The target is an ArsR family transcriptional regulator from Alphaproteobacteria, or possibly one domain of it. The site is largely helical, with hydrophobic side chains bordered by charged ones, and the binder is a nanobody.

Target sequence: MSGNVFEGYSDHFDAEVRLVILKALADEPAKAMSDSLIMVVLKEFAVRRSREYLHTQLDWLERQAGAVRLRKAGTAIIAHLTERGQEHLDRDGMIVGIKQPSLPR

Starting nanobody: DVQLVESGGGLVQAGGSLRLSCAASGFTISKHAMYWGRQAPGKGREWVSDIDPDGSDTYYASSVKGRFTISRDNAKNTLYLQMNNLKPEDTALYYCVKVRRSDFSISLVWGQGTQVTVSS

Numbering is sequential along each chain, and residues belong to the nanobody unless marked as the target's. All structures and binding effects here are computed, and none has been tested by experiment. Each design edits the parent sequence, meaning the best one so far.

Problem: What does I106T/S107D do in CDR3?

Solution: It is predicted to bind far worse, so the starting sequence stays. I106 rests against target V20, A24, V41 and F45, while the variant cannot be placed reliably. Threonine may be too polar for that patch, and aspartate at 107 may repel target D27.

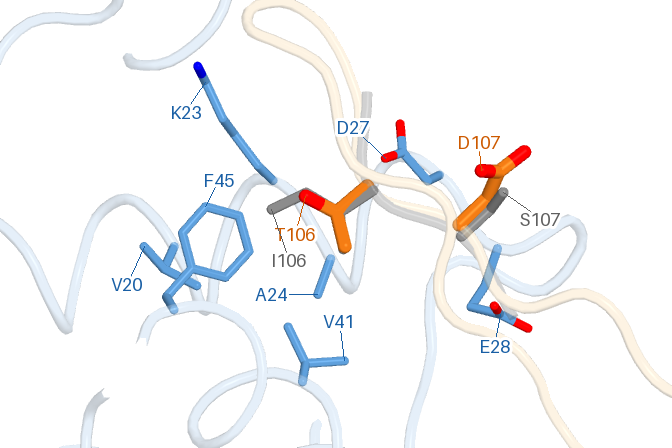
I106T/S107D near target V20, A24, D27 and F45, with old side chains gray, new ones orange and target residues blue. Dashes in these pictures mark polar contacts in a single prediction; some don't hold up in repeat predictions, and the text doesn't count them.

Problem: How does Y35N/S105V/I106L fare?

Solution: The result is a large predicted loss, and the edits are dropped. In CDR1, Y35 touches target V40 and hydrogen-bonds to target E44. Asparagine may fall short of them, or leucine may fit poorly at 106, but no dependable complex emerges to distinguish these explanations.

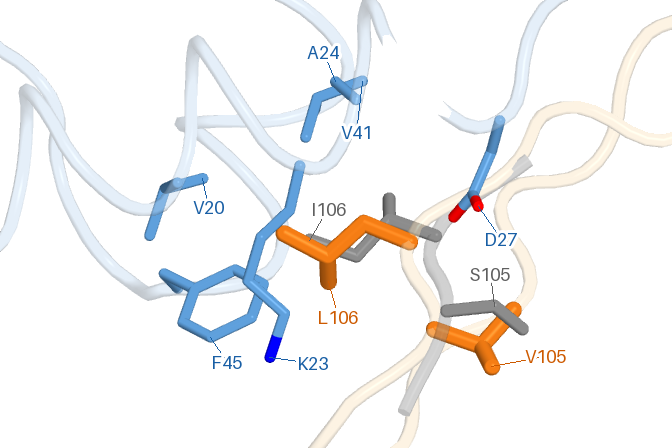
I106L and S105V with target V20, A24, D27 and F45.

Problem: What follows from S105R/S107G in CDR3?

Solution: This design is predicted to bind better and becomes the parent sequence. S105 only grazes target D27, whereas R105 forms a salt bridge with it, as does the unedited R100. G107 stays marginal, L108 reaches target V41, and I106 loses its backbone hydrogen bond to target D27. Charge pairing or a more flexible loop could explain the gain.

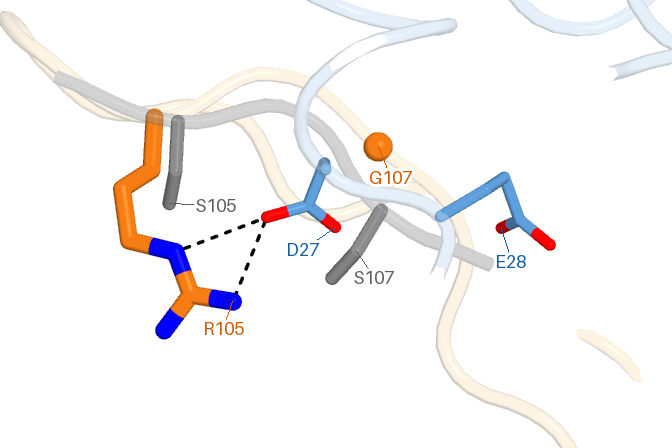
S105R/S107G beside target D27 and E28.

Problem: How does R101Y/L108H compare?

Solution: It is computed to be strongly unfavorable and is discarded. In the parent's CDR3, R101 hydrogen-bonds to the backbone of target E44, and L108 nestles among target M33, L37 and V41. The variant's placement is uncertain, but polar histidine plausibly suits those hydrophobic neighbors poorly.

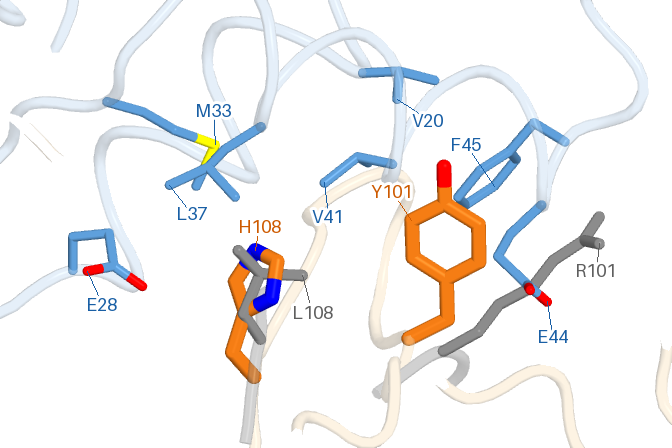
R101Y/L108H overlaid on the parent's pose, with target M33, L37, E44 and F45.

Problem: What is the effect of V99H/I106L, both in CDR3?

Solution: Predicted binding is far worse, and the parent sequence stands. V99 lies against target E44, and I106 against target V20, K23 and F45. A larger or differently branched side chain may disturb that fit, though the new contacts cannot be established.

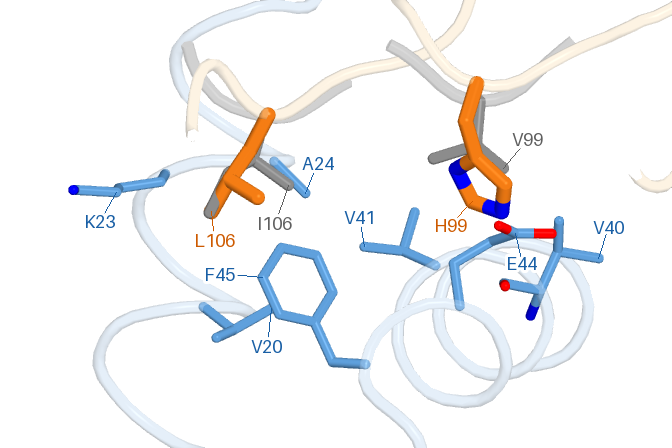
V99H/I106L superimposed on the parent's pose, with target V20, K23, E44 and F45.

Problem: What happens with Y35W/Y59D/R100K, spanning all three CDRs?

Solution: A large predicted loss rules it out. Y35 engages target V40 and E44, Y59 brushes target K43, and R100 pairs with target D27. Tryptophan may be too bulky at 35, but without a trustworthy model of the variant, any of the edits could be responsible.

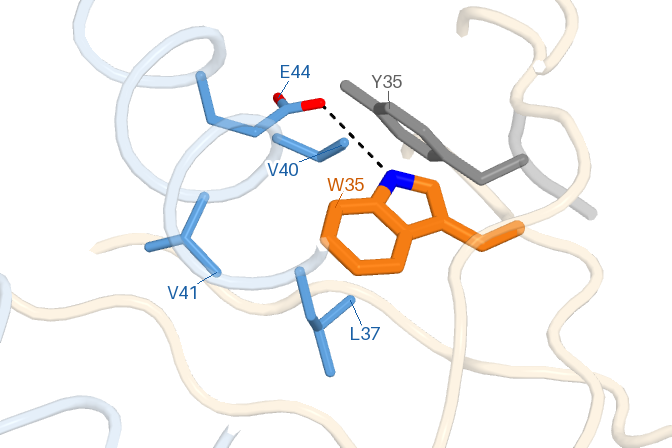
Y35W with target L37, V40, V41 and E44.

Problem: Where does R101K/R105S lead?

Solution: Predicted binding is about the same, so the parent sequence is retained. Like arginine, K101 hydrogen-bonds to the backbone of target E44 and leans on target F45. S105 gives up the salt bridge to target D27, which suggests that this bridge matters little, unless lysine offsets its loss.

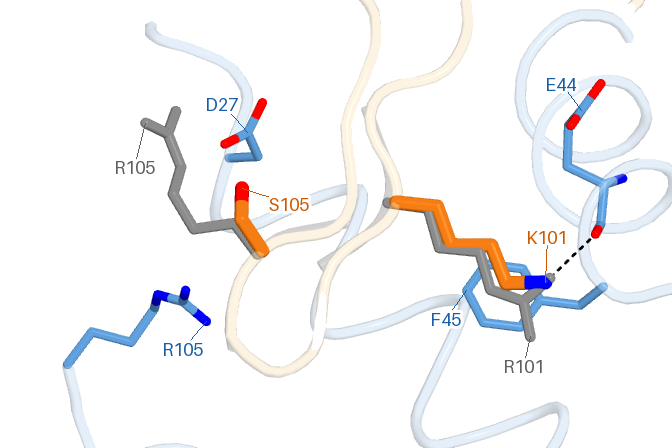
R101K/R105S with target D27, E44 and F45.

Problem: How does V99R/I106V turn out?

Solution: It is predicted to bind far worse and is set aside. The parent's V99 meets target E44, and its I106 meets target V20, K23 and F45. Arginine might seem a natural partner for the glutamate, yet no convincing complex forms, perhaps because position 99 lacks room.

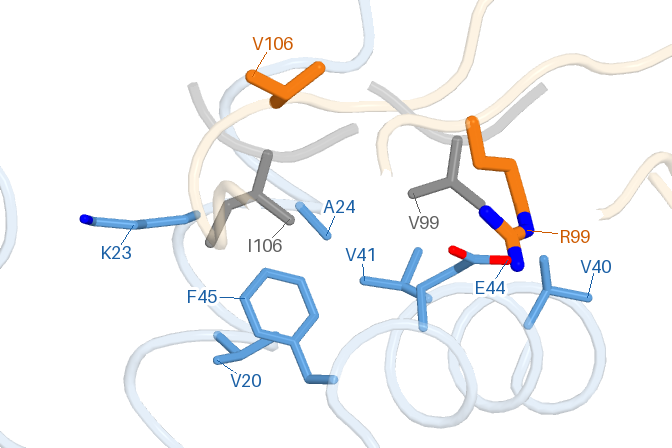
V99R/I106V laid over the parent's pose, with target V20, V40, E44 and F45.

Problem: What about D103E/I106V in CDR3?

Solution: This is a predicted gain, and both edits carry forward. V106 keeps target K23 and F45 but loses target V20. D103 skims target K23, while E103 has no lasting partner. These contacts do not explain the gain, although tolerance of valine here points to V99R as the previous design's likely problem.

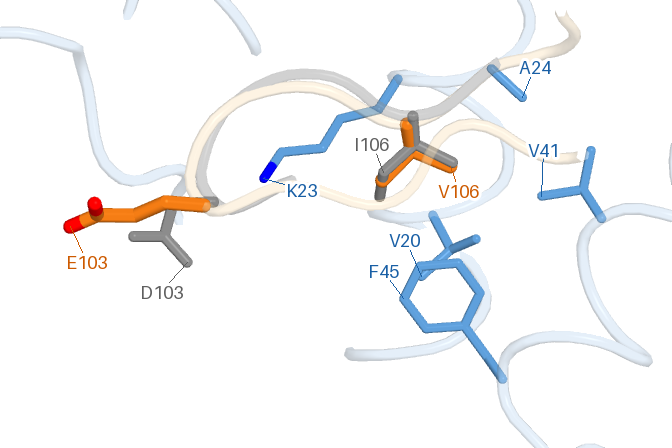
D103E/I106V near target V20, K23 and F45.

Problem: What comes of Y35P/D54S/R101K?

Solution: It is computed to be favorable and becomes the parent sequence. Y35 by now touches only target V40, whereas P35 meets target L37 as well. S54 in CDR2 makes no steady contact, like the aspartate it replaces, and K101 preserves the arginine's contacts.

Elsewhere, H32 gains a hydrogen bond to target E44. Framework W47 trades target V40 for target L37 and loses its hydrogen bond to target S36, while L108 leaves target V41. Compact proline may let the surfaces settle differently, but its contribution is not isolated.

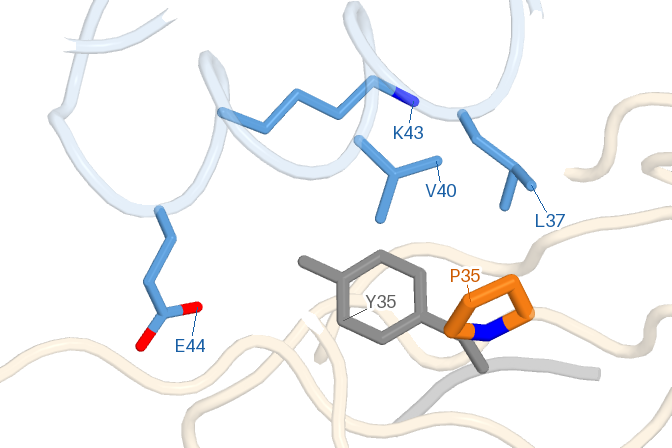
Y35P with target L37, V40, K43 and E44.

Problem: How does A33Y/P35F/K101L perform?

Solution: It brings a large predicted loss and is not kept. Y33 in CDR1 adds contacts with target K43 and E44, but F35 loses target L37, and L101 lacks the hydrogen bond to the backbone of target E44. The added contacts apparently cannot make up for what is disturbed.

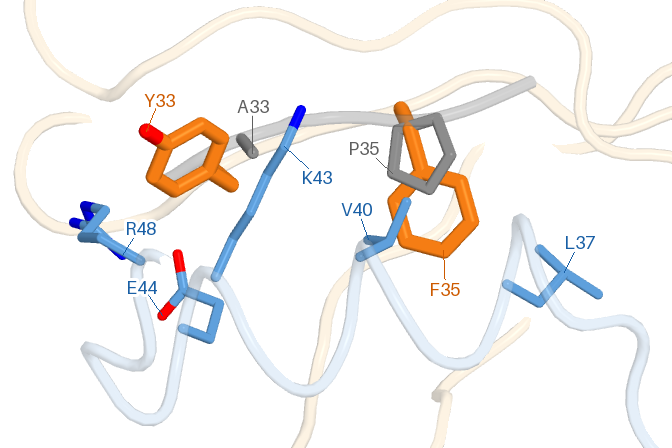
A33Y and P35F with target L37, V40, K43 and E44.

Problem: What does D50P/V106A change?

Solution: The design is predicted to bind far worse, leaving the parent sequence in place. D50 in CDR2 touches target V40 and forms a salt bridge with target K43, and proline does neither. A106 retains target K23 and F45 but no longer reaches target A24. Lost charge pairing and thinner packing may both contribute.

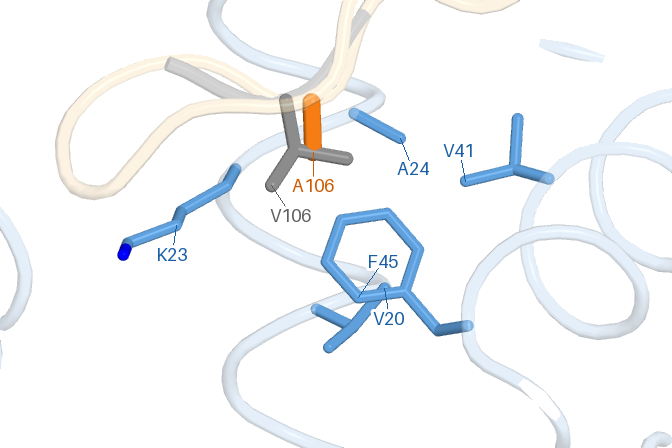
V106A with target K23, A24 and F45.

Problem: What is the outcome of G107T/L108E?

Solution: The pair is computed to be highly unfavorable and is dropped. G107 lies lightly against target A24 and D27, and L108 covers target M33 and L37. The variant has no reliable placement, but burying glutamate against those hydrophobic residues would probably be costly.

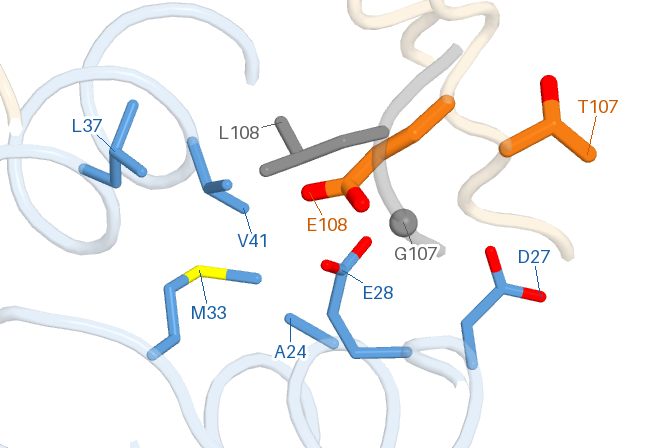
G107T/L108E overlaid on the parent's pose, with target A24, D27, M33 and L37.

Problem: How does V99I/K101H measure up?

Solution: Predicted binding falls sharply, so neither edit stays. I99 meets target V40, V41 and E44 just as valine does. H101 touches target E44 and F45 without the backbone hydrogen bond, and L108 loses target L37. The missing bond echoes K101L and may matter, though isoleucine's extra bulk could too.

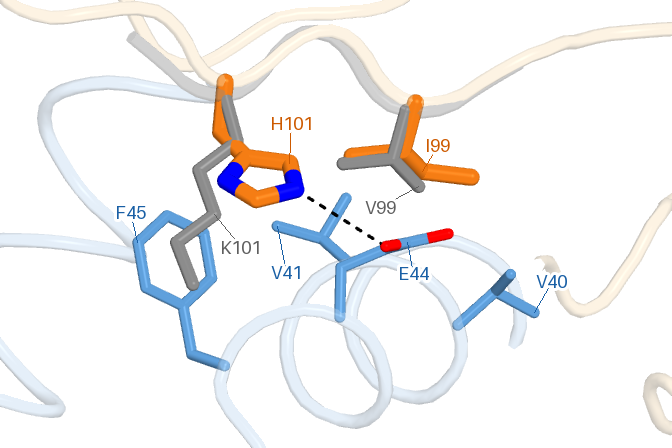
V99I/K101H with target V40, V41, E44 and F45.

Problem: What results from V99A/G107I?

Solution: It is a large predicted loss, and the parent sequence holds. Alanine may leave a gap against target V40, V41 and E44, while isoleucine may crowd target A24 and D27 or restrict the loop. The modeled complex is too uncertain to decide.

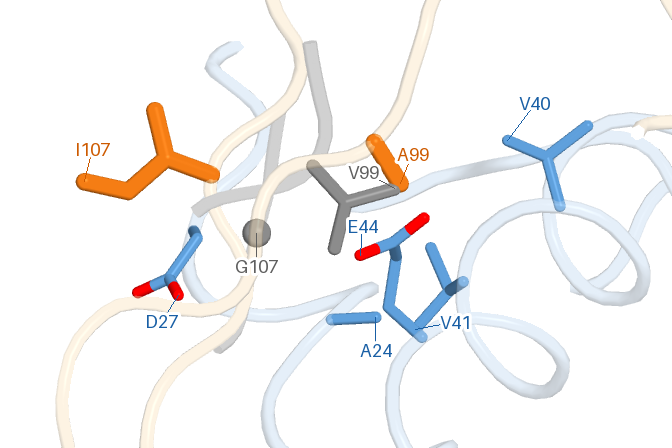
V99A/G107I with target A24, D27, V40 and V41.

Problem: How does A33V/D50W/G107H do?

Solution: It is predicted to bind far worse and is rejected. A33 and G107 make only light contact in the parent, whereas D50 pairs with target K43. Tryptophan cannot supply that charge, and every edit adds bulk, which may be why no clear binding arrangement appears.

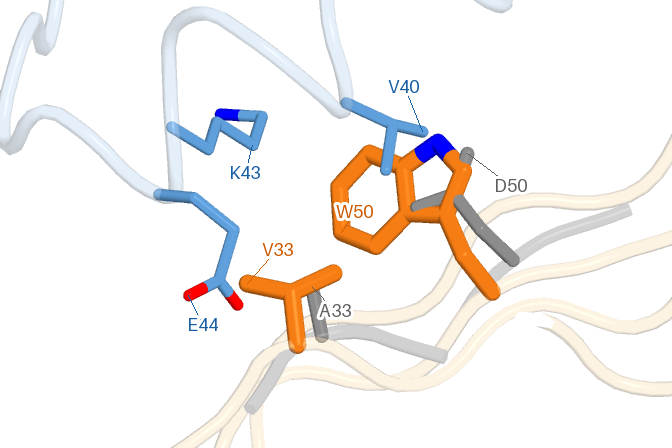
D50W and A33V with target V40, K43 and E44.

Problem: What effect does V99Y/F104W have?

Solution: It is computed to be very unfavorable and is not adopted. V99 sits against target V40, V41 and E44, and F104 against the target loop at S102, L103 and P104. Larger rings may overfill either spot, though the variant's contacts remain unresolved.

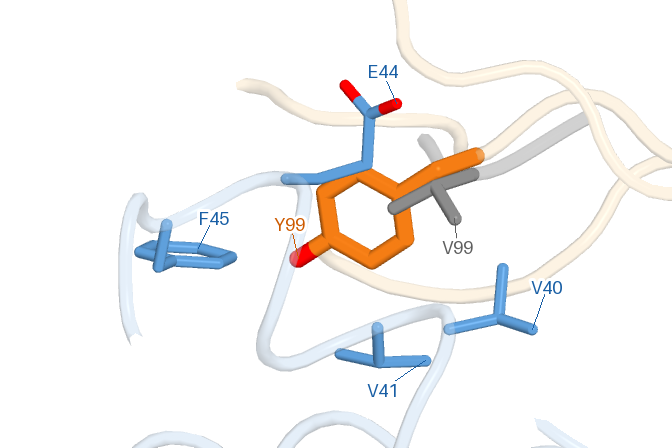
V99Y with target V40, V41, E44 and F45.

The best design overall carries Y35P/D54S/R101K/D103E/S105R/I106V/S107G. It is predicted to bind far better than the starting nanobody, and its interface is modeled with confidence.

Final sequence: DVQLVESGGGLVQAGGSLRLSCAASGFTISKHAMPWGRQAPGKGREWVSDIDPSGSDTYYASSVKGRFTISRDNAKNTLYLQMNNLKPEDTALYYCVKVRKSEFRVGLVWGQGTQVTVSS

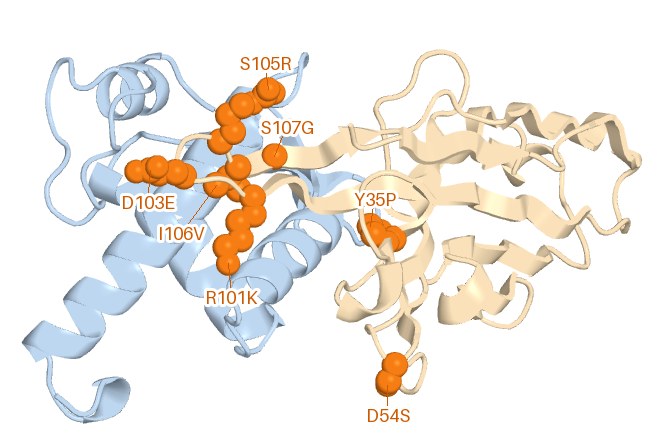
The final complex, with the target pale blue, the nanobody pale orange and side chains that differ from the start as orange spheres.

The predictions favor closely fitted hydrophobic side chains on this target: P35 against target L37 and V40, V99 against target V40 and V41, V106 against target A24 and F45, and L108 against target M33 and L37. Aromatic F104 covers the target loop, and framework W47 and W110 both meet target L37.

Around that core, they favor an acid at 50 for target K43, histidine at 32 for target E44, and lysine or arginine at 101 for that glutamate's backbone. Arginine at 105 together with glycine at 107 suits the region around target D27, although the salt bridge itself may be dispensable.

Designs that resize V99, enlarge G107, put polar residues at 108, or remove the charge at 50 or 101 are all predicted to bind far worse. Those edits always come with others, so they are patterns to avoid rather than proven individual causes.